A binder at this site has to satisfy two kinds of chemistry at once: a loop crowded with charges of both signs, and a neighbouring surface of helices and strands rich in nonpolar side chains. The target is a cystatin domain-containing protein from Brassicaceae, and the binder is an antibody Fv. All structures and binding effects here are computed, not measured, and may be mistaken.

Target sequence: MKEEIGYLCGGWGPVRDIKDPHVEFIAKFAISEHNKQNNSGLRFQKKVVSGDMQPVSGMNYRLVFDVSDGDDGGSKTYEAQVYQACLDCRALAYFKPVN

Starting heavy and light chains: VH: EVQLQESGPSLVKPSQTLSLTCSVTGDSVEDYEWSWIRKFPGNKLEYMGYIDHRGSTYYHPSLKSRISITRDTSKNQYYLQLNSVTTEDTATYYCASDSQGVWGAGTTVTVSS VL: DIVLTQSPATLSVTPGDSVSLSCRASQSVGTNLHWYQQKSHESPRLLIKYAFILQSGIPSRFSGSGSGTDFTLSINSVETEDFGMYFCQQRLGSPDTFGGGTKLEIK

Structure prediction before any mutation:
Amino acid sequence: MKEEIGYLCGGWGPVRDIKDPHVEFIAKFAISEHNKQNNSGLRFQKKVVSGDMQPVSGMNYRLVFDVSDGDDGGSKTYEAQVYQACLDCRALAYFKPVN
Amino acid sequence: EVQLQESGPSLVKPSQTLSLTCSVTGDSVEDYEWSWIRKFPGNKLEYMGYIDHRGSTYYHPSLKSRISITRDTSKNQYYLQLNSVTTEDTATYYCASDSQGVWGAGTTVTVSS
Amino acid sequence: DIVLTQSPATLSVTPGDSVSLSCRASQSVGTNLHWYQQKSHESPRLLIKYAFILQSGIPSRFSGSGSGTDFTLSINSVETEDFGMYFCQQRLGSPDTFGGGTKLEIK
Repeated sequence: MKEEIGYLCGGWGPVRDIKDPHVEFIAKFAISEHNKQNNSGLRFQKKVVSGDMQPVSGMNYRLVFDVSDGDDGGSKTYEAQVYQACLDCRALAYFKPVN
Repeated sequence: EVQLQESGPSLVKPSQTLSLTCSVTGDSVEDYEWSWIRKFPGNKLEYMGYIDHRGSTYYHPSLKSRISITRDTSKNQYYLQLNSVTTEDTATYYCASDSQGVWGAGTTVTVSS
Repeated sequence: DIVLTQSPATLSVTPGDSVSLSCRASQSVGTNLHWYQQKSHESPRLLIKYAFILQSGIPSRFSGSGSGTDFTLSINSVETEDFGMYFCQQRLGSPDTFGGGTKLEIK
């Protein structure tokens, strides 16, 4: 019963193919944009862990992925939301750590 | 490189069960979503359903009462079963990986007495 | 169901012409709209994924645009190999649906 309502409520649904190159591209955009805005050097680590998408006039992506910060070998998990409406029309809404 | 090939009968009688096999090479049926799509005379495409990486299925609501999609991971195959067929089920049937945009060559199935 | 309406149903052109094919969704699909080409006796071939992402091996004369409910496939300078059927597909809603197709034919 609750599962039948979850997708329709809120308008967010899971990314069906998390291995899609486009999904990885969106995560890398989020990292690149975050780095520019914060003068940082985070690097994408291997794969996107999970994600959701929401249709609006374009598409909102909410992705969870791992990044590295420098050479210490440590990785951290972040969540980012990216809006995309055209090939070169993307905006980072937020980029935050996942605890 | 992923490749898909359909196999099965080309002629099925009304009220019988249509059974098709999709043989997958180049990727595992345990990855991605694997679908069945059919094309009716007149070029209308209908998405029939899929089986996901966990083995969970989704079916078109109009077919839900008579469709089954299954897989055999040891053979790297997945299957379509459509019960109680009528002449309206005459179509070319494709197996496909939707996310990779790769389709089999298709197999034409005629439902006729 | 999300209905995809393609227009025109048939488009007759001369090689070298540039054309635009329309796909309209009955509700927003965001950018989850994909374009296929199907020539006679062949399986569909993915051209554009996620409204505007050109697939590997597809000539750059193909491009896609749009989001939400209105989408366009453009072919700049049509070549003889481009004649055939074009379908849009949405993979957001349940069930996944296809448009009725546009036939691109030689004038």

Numbering is sequential along each chain. Binder residues are marked heavy or light, and each variant is built on the incumbent, the best design so far.

## Variant 1

The mutations are light Ser28→Asn/Thr31→Val/Asn32→Trp, all in CDR-L1. Ser28 hydrogen-bonds to the backbone of target Val56, Thr31 rests on target Gly58, and Asn32 grazes target Met53 and Met59.

The variant is a far poorer predicted binder. It has no reliable pose, so the cause is unclear, though this closely fitted loop may lack room for the added bulk.

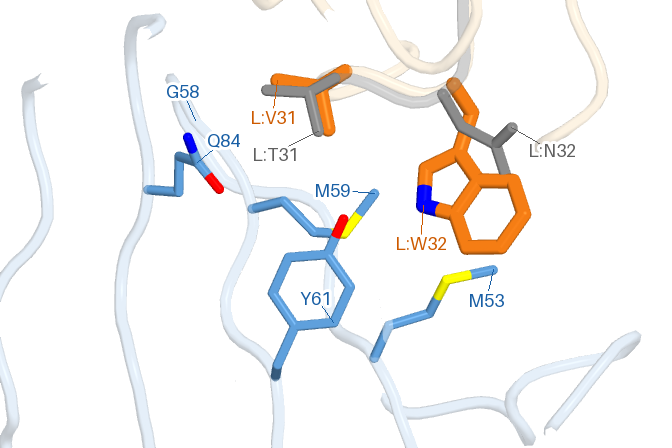
Light Thr31→Val/Asn32→Trp laid onto the earlier pose, with old side chains gray, new ones orange, and target Met53, Gly58, Met59, Tyr61 and Gln84 blue. Only one of the repeated predictions is pictured each time, with dashes for its possible hydrogen bonds; the text counts only contacts that most of the models share.

## Variant 2

Heavy Glu33→Leu comes with light Asn32→Tyr. Glu33 forms a salt bridge with target Arg16, while Asn32 only skims the methionines.

The modelled interaction gets stronger, and this becomes the incumbent. Leu33 lies against target Arg16 and Asp17, and Tyr32 against target Met53. An aromatic ring suits methionine, and removing an acid beside Asp17 may offset the lost salt bridge, but the two effects cannot be separated.

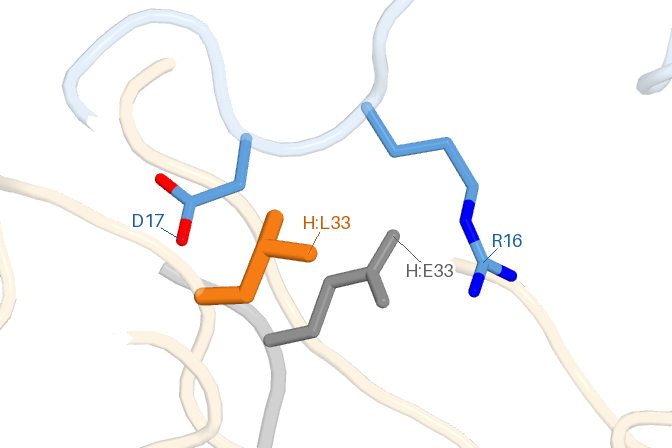
Heavy Glu33→Leu with target Arg16 and Asp17.

## Variant 3

This variant pairs heavy Leu33→Val with light Arg91→Asp. Leu33 contacts target Arg16 and Asp17. Arg91 lies against Arg16, despite their like charges, and makes a backbone hydrogen bond to it.

The pair is expected to hurt. Val33 keeps its neighbours and adds a backbone hydrogen bond to Asp17, but Asp91 loses the bond to Arg16 without forming a salt bridge. The pose shifts, and light Tyr50 stops packing against target Asp20. Those losses may outweigh the relief of repulsion.

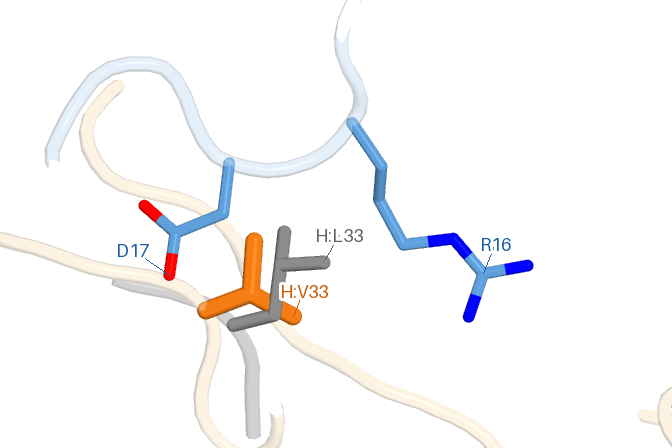
Heavy Leu33→Val with target Arg16 and Asp17.

## Variant 4

In light Gln27→Tyr/Asp96→Glu, the old glutamine brushes target Leu8 and the old aspartate pairs with target Arg16.

Predicted binding is about the same, and the incumbent stays. Tyr27 settles on Leu8 and Glu96 retains the salt bridge, suggesting that either acid can serve and that covering Leu8 adds little.

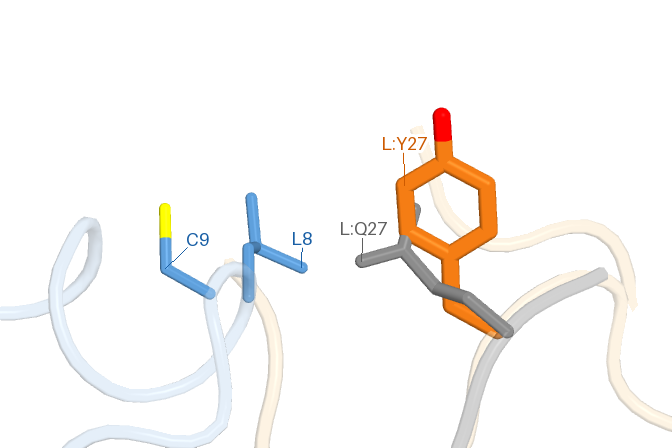
Light Gln27→Tyr with target Leu8 and Cys9.

## Variant 5

Heavy Tyr50→Glu and light Tyr32→Trp replace rings that rest on target Arg16 and Met53, respectively.

Together they are predicted to destabilize the complex. Trp32 reaches target Met59 as well as Met53, but Glu50 hardly meets Arg16, and light Phe52 loses target Ala85. A ring lying along the arginine may be worth more than an acid that fails to pair with it.

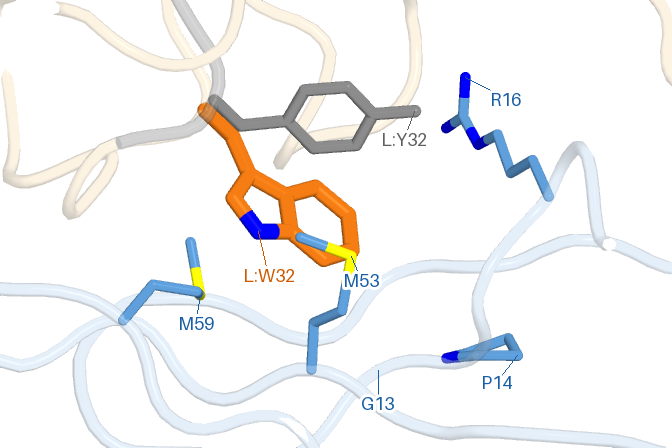
Light Tyr32→Trp with target Gly13, Pro14, Arg16, Met53 and Met59.

## Variant 6

Here heavy Asp31→Glu joins light Gly30→Phe. Asp31 has a salt bridge with target Lys19, and Gly30 sits at the edge of contact with target Pro55, Val56, Gly58 and Met59.

The result is a much poorer predicted binder. Glu31 touches Lys19 without the salt bridge, and Phe30 meets target Cys9 and Pro55 in a shifted pose. Light Tyr32 leaves target Met53, and light Tyr50 loses its hydrogen bond to target Asp20. The new ring plausibly pushes the binder out of register.

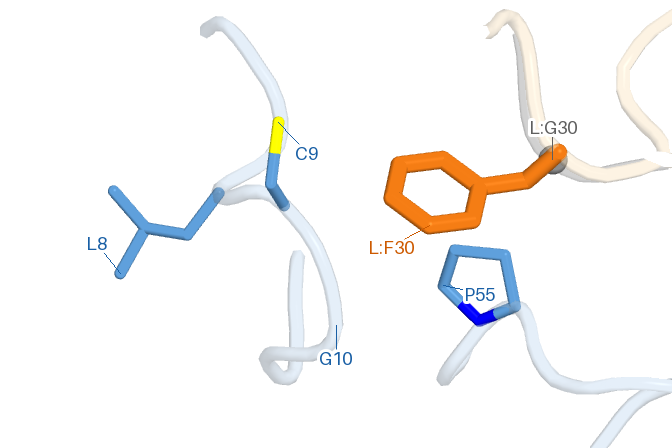
Light Gly30→Phe, with the old binder laid onto the new pose, beside target Leu8, Cys9, Gly10 and Pro55.

## Variant 7

Heavy Trp34→Arg and light Ser94→Val alter residues with no steady contact with the target.

These mutations are expected to help, and both are carried forward. Arg34 stays off the target and Val94 just reaches target Arg16. Heavy Asp31 trades its salt bridge with target Lys19 for a backbone hydrogen bond, heavy His53 and Ser99 gain contact with target Lys19 and Asp20, respectively, and heavy Leu33 leaves Arg16. The effect looks indirect, and the contacts do not clearly explain it.

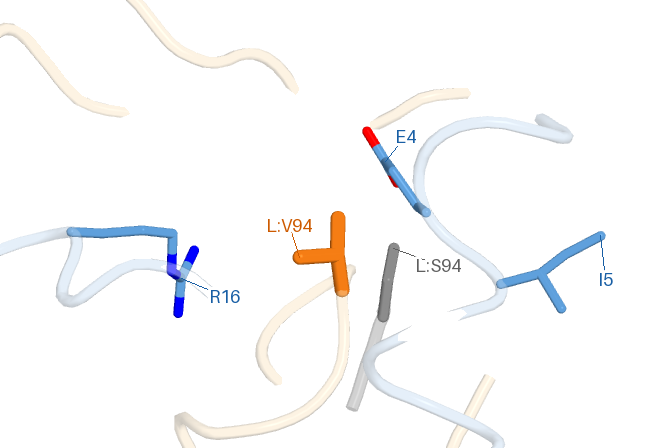
Light Ser94→Val with target Glu4, Ile5 and Arg16.

## Variant 8

Heavy Ser56→Asn/Gln100→His is combined with light Gly93→Pro. None of the old residues touches the target consistently.

The modelled interaction is essentially unchanged, so the incumbent stands. The new residues also stay clear of the target, and gains and losses elsewhere, mostly around target Arg16 and Asp17, appear to cancel.

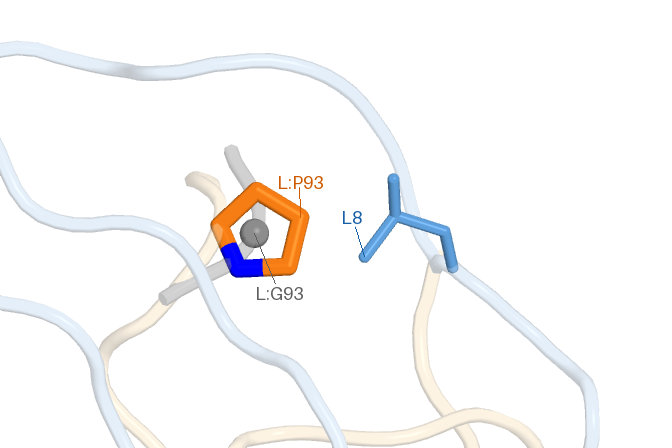
Light Gly93→Pro with target Leu8.

## Variant 9

The mutations are heavy Asp98→Ala and light Val29→Tyr. Asp98 grazes target Asp17, and Val29 grazes target Pro55 and Met59.

The complex is predicted to be strongly destabilized. Ala98 has no steady contact and Tyr29 only glancing ones, while heavy His53 loses target Lys19 and light Tyr50 stops packing against target Asp20. Either old residue may support the shape of its loop.

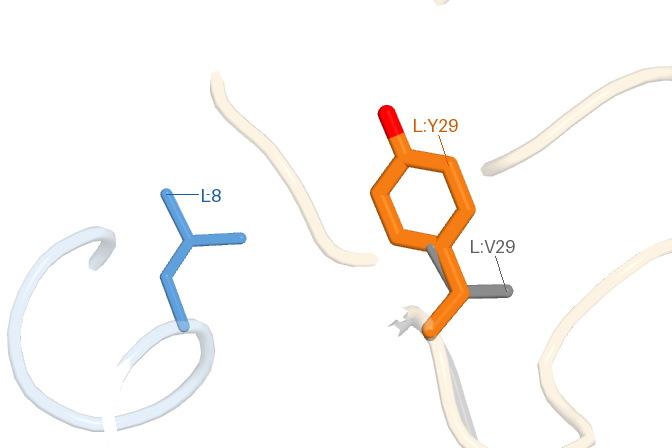
Light Val29→Tyr with target Leu8.

## Variant 10

Heavy Ser99→Arg accompanies light Gly30→Ser. Ser99 hydrogen-bonds to target Asp17 and rests on target Asp20, while Gly30 borders the target loop around Val56.

The modelled interaction gets far weaker, and no dependable pose emerges. Arginine complements the aspartates in charge but may be too long for the space. Light position 30 may also need glycine, which would fit variant 6.

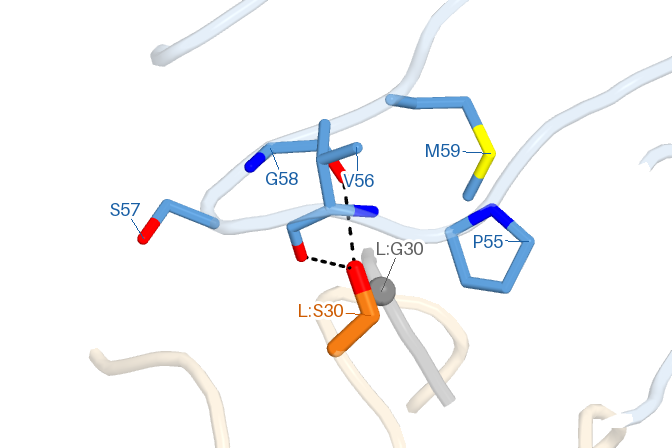
Light Gly30→Ser with target Pro55, Val56, Ser57, Gly58 and Met59.

## Variant 11

This variant carries light Gln27→Ile/Ser28→Arg/Phe52→Leu. In the incumbent, Gln27 has no steady contact, Ser28 skims target Pro55 and Val56, and Phe52 spans target Gln84, Ala85, Cys86 and Leu87.

The set is expected to hurt badly. Ile27 brushes target Leu8 and Arg28 lies against Pro55 and Val56, but Leu52 holds only Cys86 and Leu87. Reduced coverage of the strand is a plausible cause, although Arg28 could contribute.

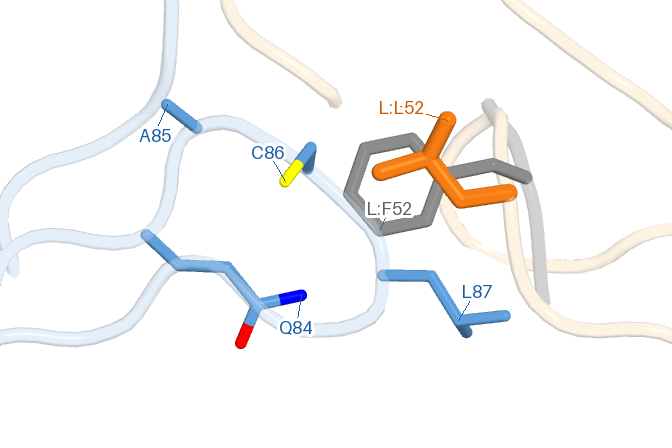
Light Phe52→Leu with target Gln84, Ala85, Cys86 and Leu87.

## Variant 12

Heavy Leu33→Glu restores the starting residue, alongside light Tyr32→Ser. Leu33 now rests on target Asp17, and Tyr32 on target Met53.

This is a poorer predicted binder. Glu33 regains its salt bridge with target Arg16, but Ser32 only grazes target Met59, and light Leu92 also loses Met53. As in variant 2, the leucine and tyrosine together seem to be worth more than the salt bridge.

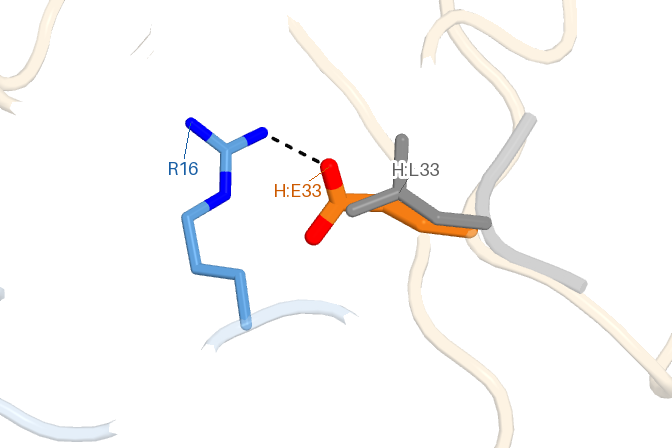
Heavy Leu33→Glu, with the old binder laid onto the new pose, beside target Arg16.

## Variant 13

Heavy Gln100→His is joined by light Ile53→Phe/Gly93→Pro. Of the old residues, only Ile53 has a steady contact, with target His22.

The combination is predicted to stabilize the complex and becomes the incumbent. Phe53 bridges target His22 and Phe25 on the helix and target Gln84 and Leu87 alongside. His100 and Pro93 touch the target only lightly, while light Val94 settles on target Arg16. Since His100 and Pro93 also appear in the neutral variant 8, the broader ring is the likeliest source of the gain.

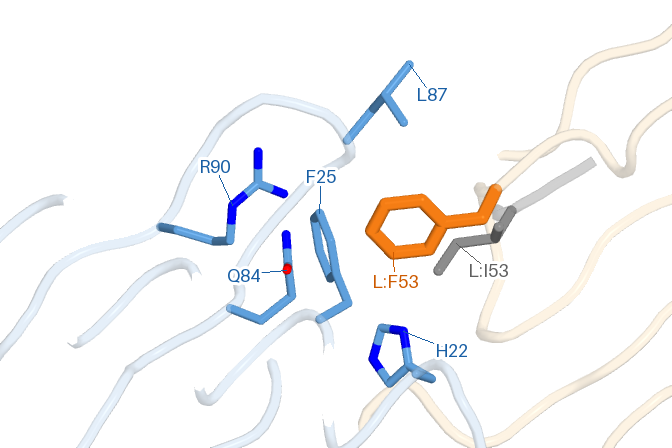
Light Ile53→Phe with target His22, Phe25, Gln84, Leu87 and Arg90.

## Variant 14

Heavy Tyr50→Lys comes with light Phe52→Ser/Phe53→Trp. Tyr50 lies on target Arg16, and the phenylalanines cover target His22, Phe25 and Gln84 through Leu87.

The variant is a far poorer predicted binder, with no trustworthy pose. Lysine could repel Arg16, serine gives up a ring, and tryptophan may be oversized. Any of these could be responsible.

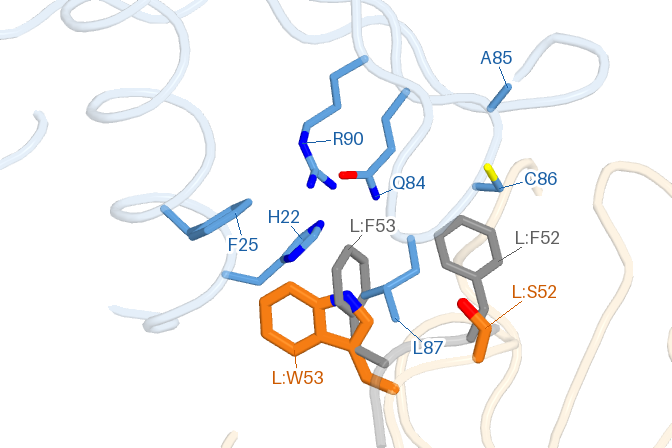
Light Phe52→Ser/Phe53→Trp with target His22, Phe25, Gln84, Ala85, Cys86, Leu87 and Arg90.

## Variant 15

Light Phe52→Ile/Val94→Ala changes the residues that rest on target Gln84 through Leu87 and on target Arg16, respectively.

The modelled interaction gets much weaker. Like leucine before it, Ile52 keeps only Cys86 and Leu87. Ala94 scarcely reaches Arg16, and light Thr31 loses target Met59. The repeated pattern suggests that position 52 needs a flat ring as well as hydrophobicity.

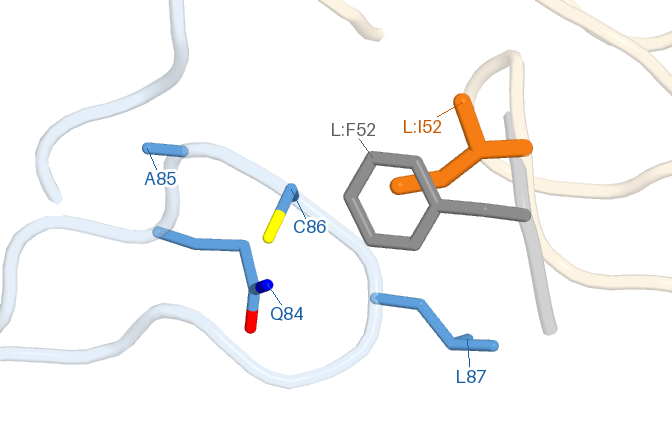
Light Phe52→Ile with target Gln84, Ala85, Cys86 and Leu87.

## Variant 16

Heavy Asp31→Ser/Leu33→Phe is combined with light Phe53→Leu. Asp31 has a backbone hydrogen bond with target Lys19, Leu33 rests on target Asp17, and Phe53 reaches from target His22 and Phe25 to Gln84 and Leu87.

These mutations are expected to hurt. Ser31 loses contact, Phe33 lies on target Pro14 and Arg16, and Leu53 keeps only His22. The pose shifts, moving the hydrogen bond of light Tyr50 from target Asp20 to Asp17. Both the smaller residue at light 53 and the disturbed hold on the charged loop may contribute.

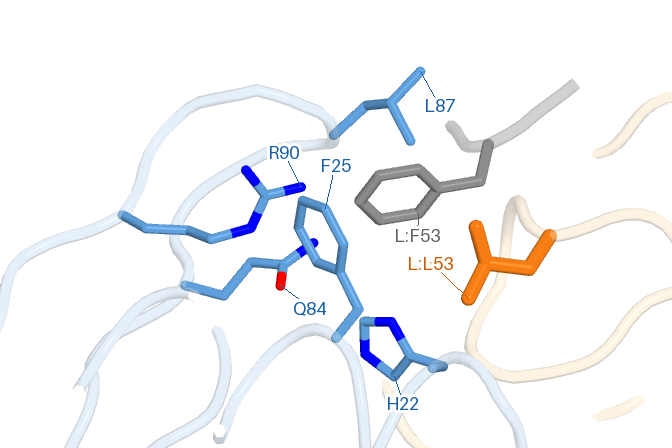
Light Phe53→Leu with target His22, Phe25, Gln84, Leu87 and Arg90.

## What the target wants

The best design is variant 13, a far better predicted binder than the start, with a confidently modelled interface. It carries heavy Glu33→Leu/Trp34→Arg/Gln100→His and light Asn32→Tyr/Ile53→Phe/Gly93→Pro/Ser94→Val.

Final heavy and light chains: VH: EVQLQESGPSLVKPSQTLSLTCSVTGDSVEDYLRSWIRKFPGNKLEYMGYIDHRGSTYYHPSLKSRISITRDTSKNQYYLQLNSVTTEDTATYYCASDSHGVWGAGTTVTVSS VL: DIVLTQSPATLSVTPGDSVSLSCRASQSVGTYLHWYQQKSHESPRLLIKYAFFLQSGIPSRFSGSGSGTDFTLSINSVETEDFGMYFCQQRLPVPDTFGGGTKLEIK

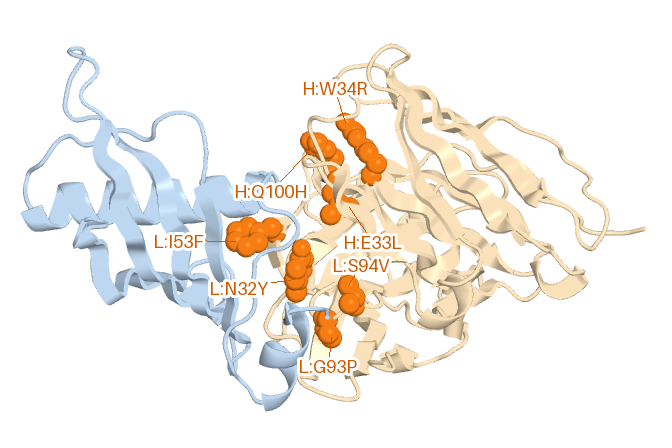
The final complex, with the target pale blue, the binder pale orange, and side chains that differ from the start as orange spheres.

The predictions favor aromatic coverage of the nonpolar surface: light Phe52 along target Gln84 through Leu87, light Phe53 reaching target His22 and Phe25, and light Tyr32 on target Met53. Beside them, light Leu92 covers target Tyr7, Pro55 and Met59, and light Ser67 and Gly68 hydrogen-bond to the backbone of target Ser57.

At the charged loop, they favor a mix of packing and well-placed polar groups. Target Arg16 takes an acid at light 96, with heavy Tyr50 and light Val94 against it. Target Asp17 takes heavy Leu33, a hydrogen bond from heavy Ser99 and a salt bridge from light Arg91. Heavy Asp31, Tyr32 and His53 hold target Lys19, while light Lys49 and Tyr50 hold target Asp20.

The models argue against replacing the rings at light 52 and 53 with aliphatic side chains, enlarging light Val29 or Gly30, and installing a charge merely because its opposite is nearby. Every variant combines mutations, so these preferences are inferences, best supported where a pattern recurs.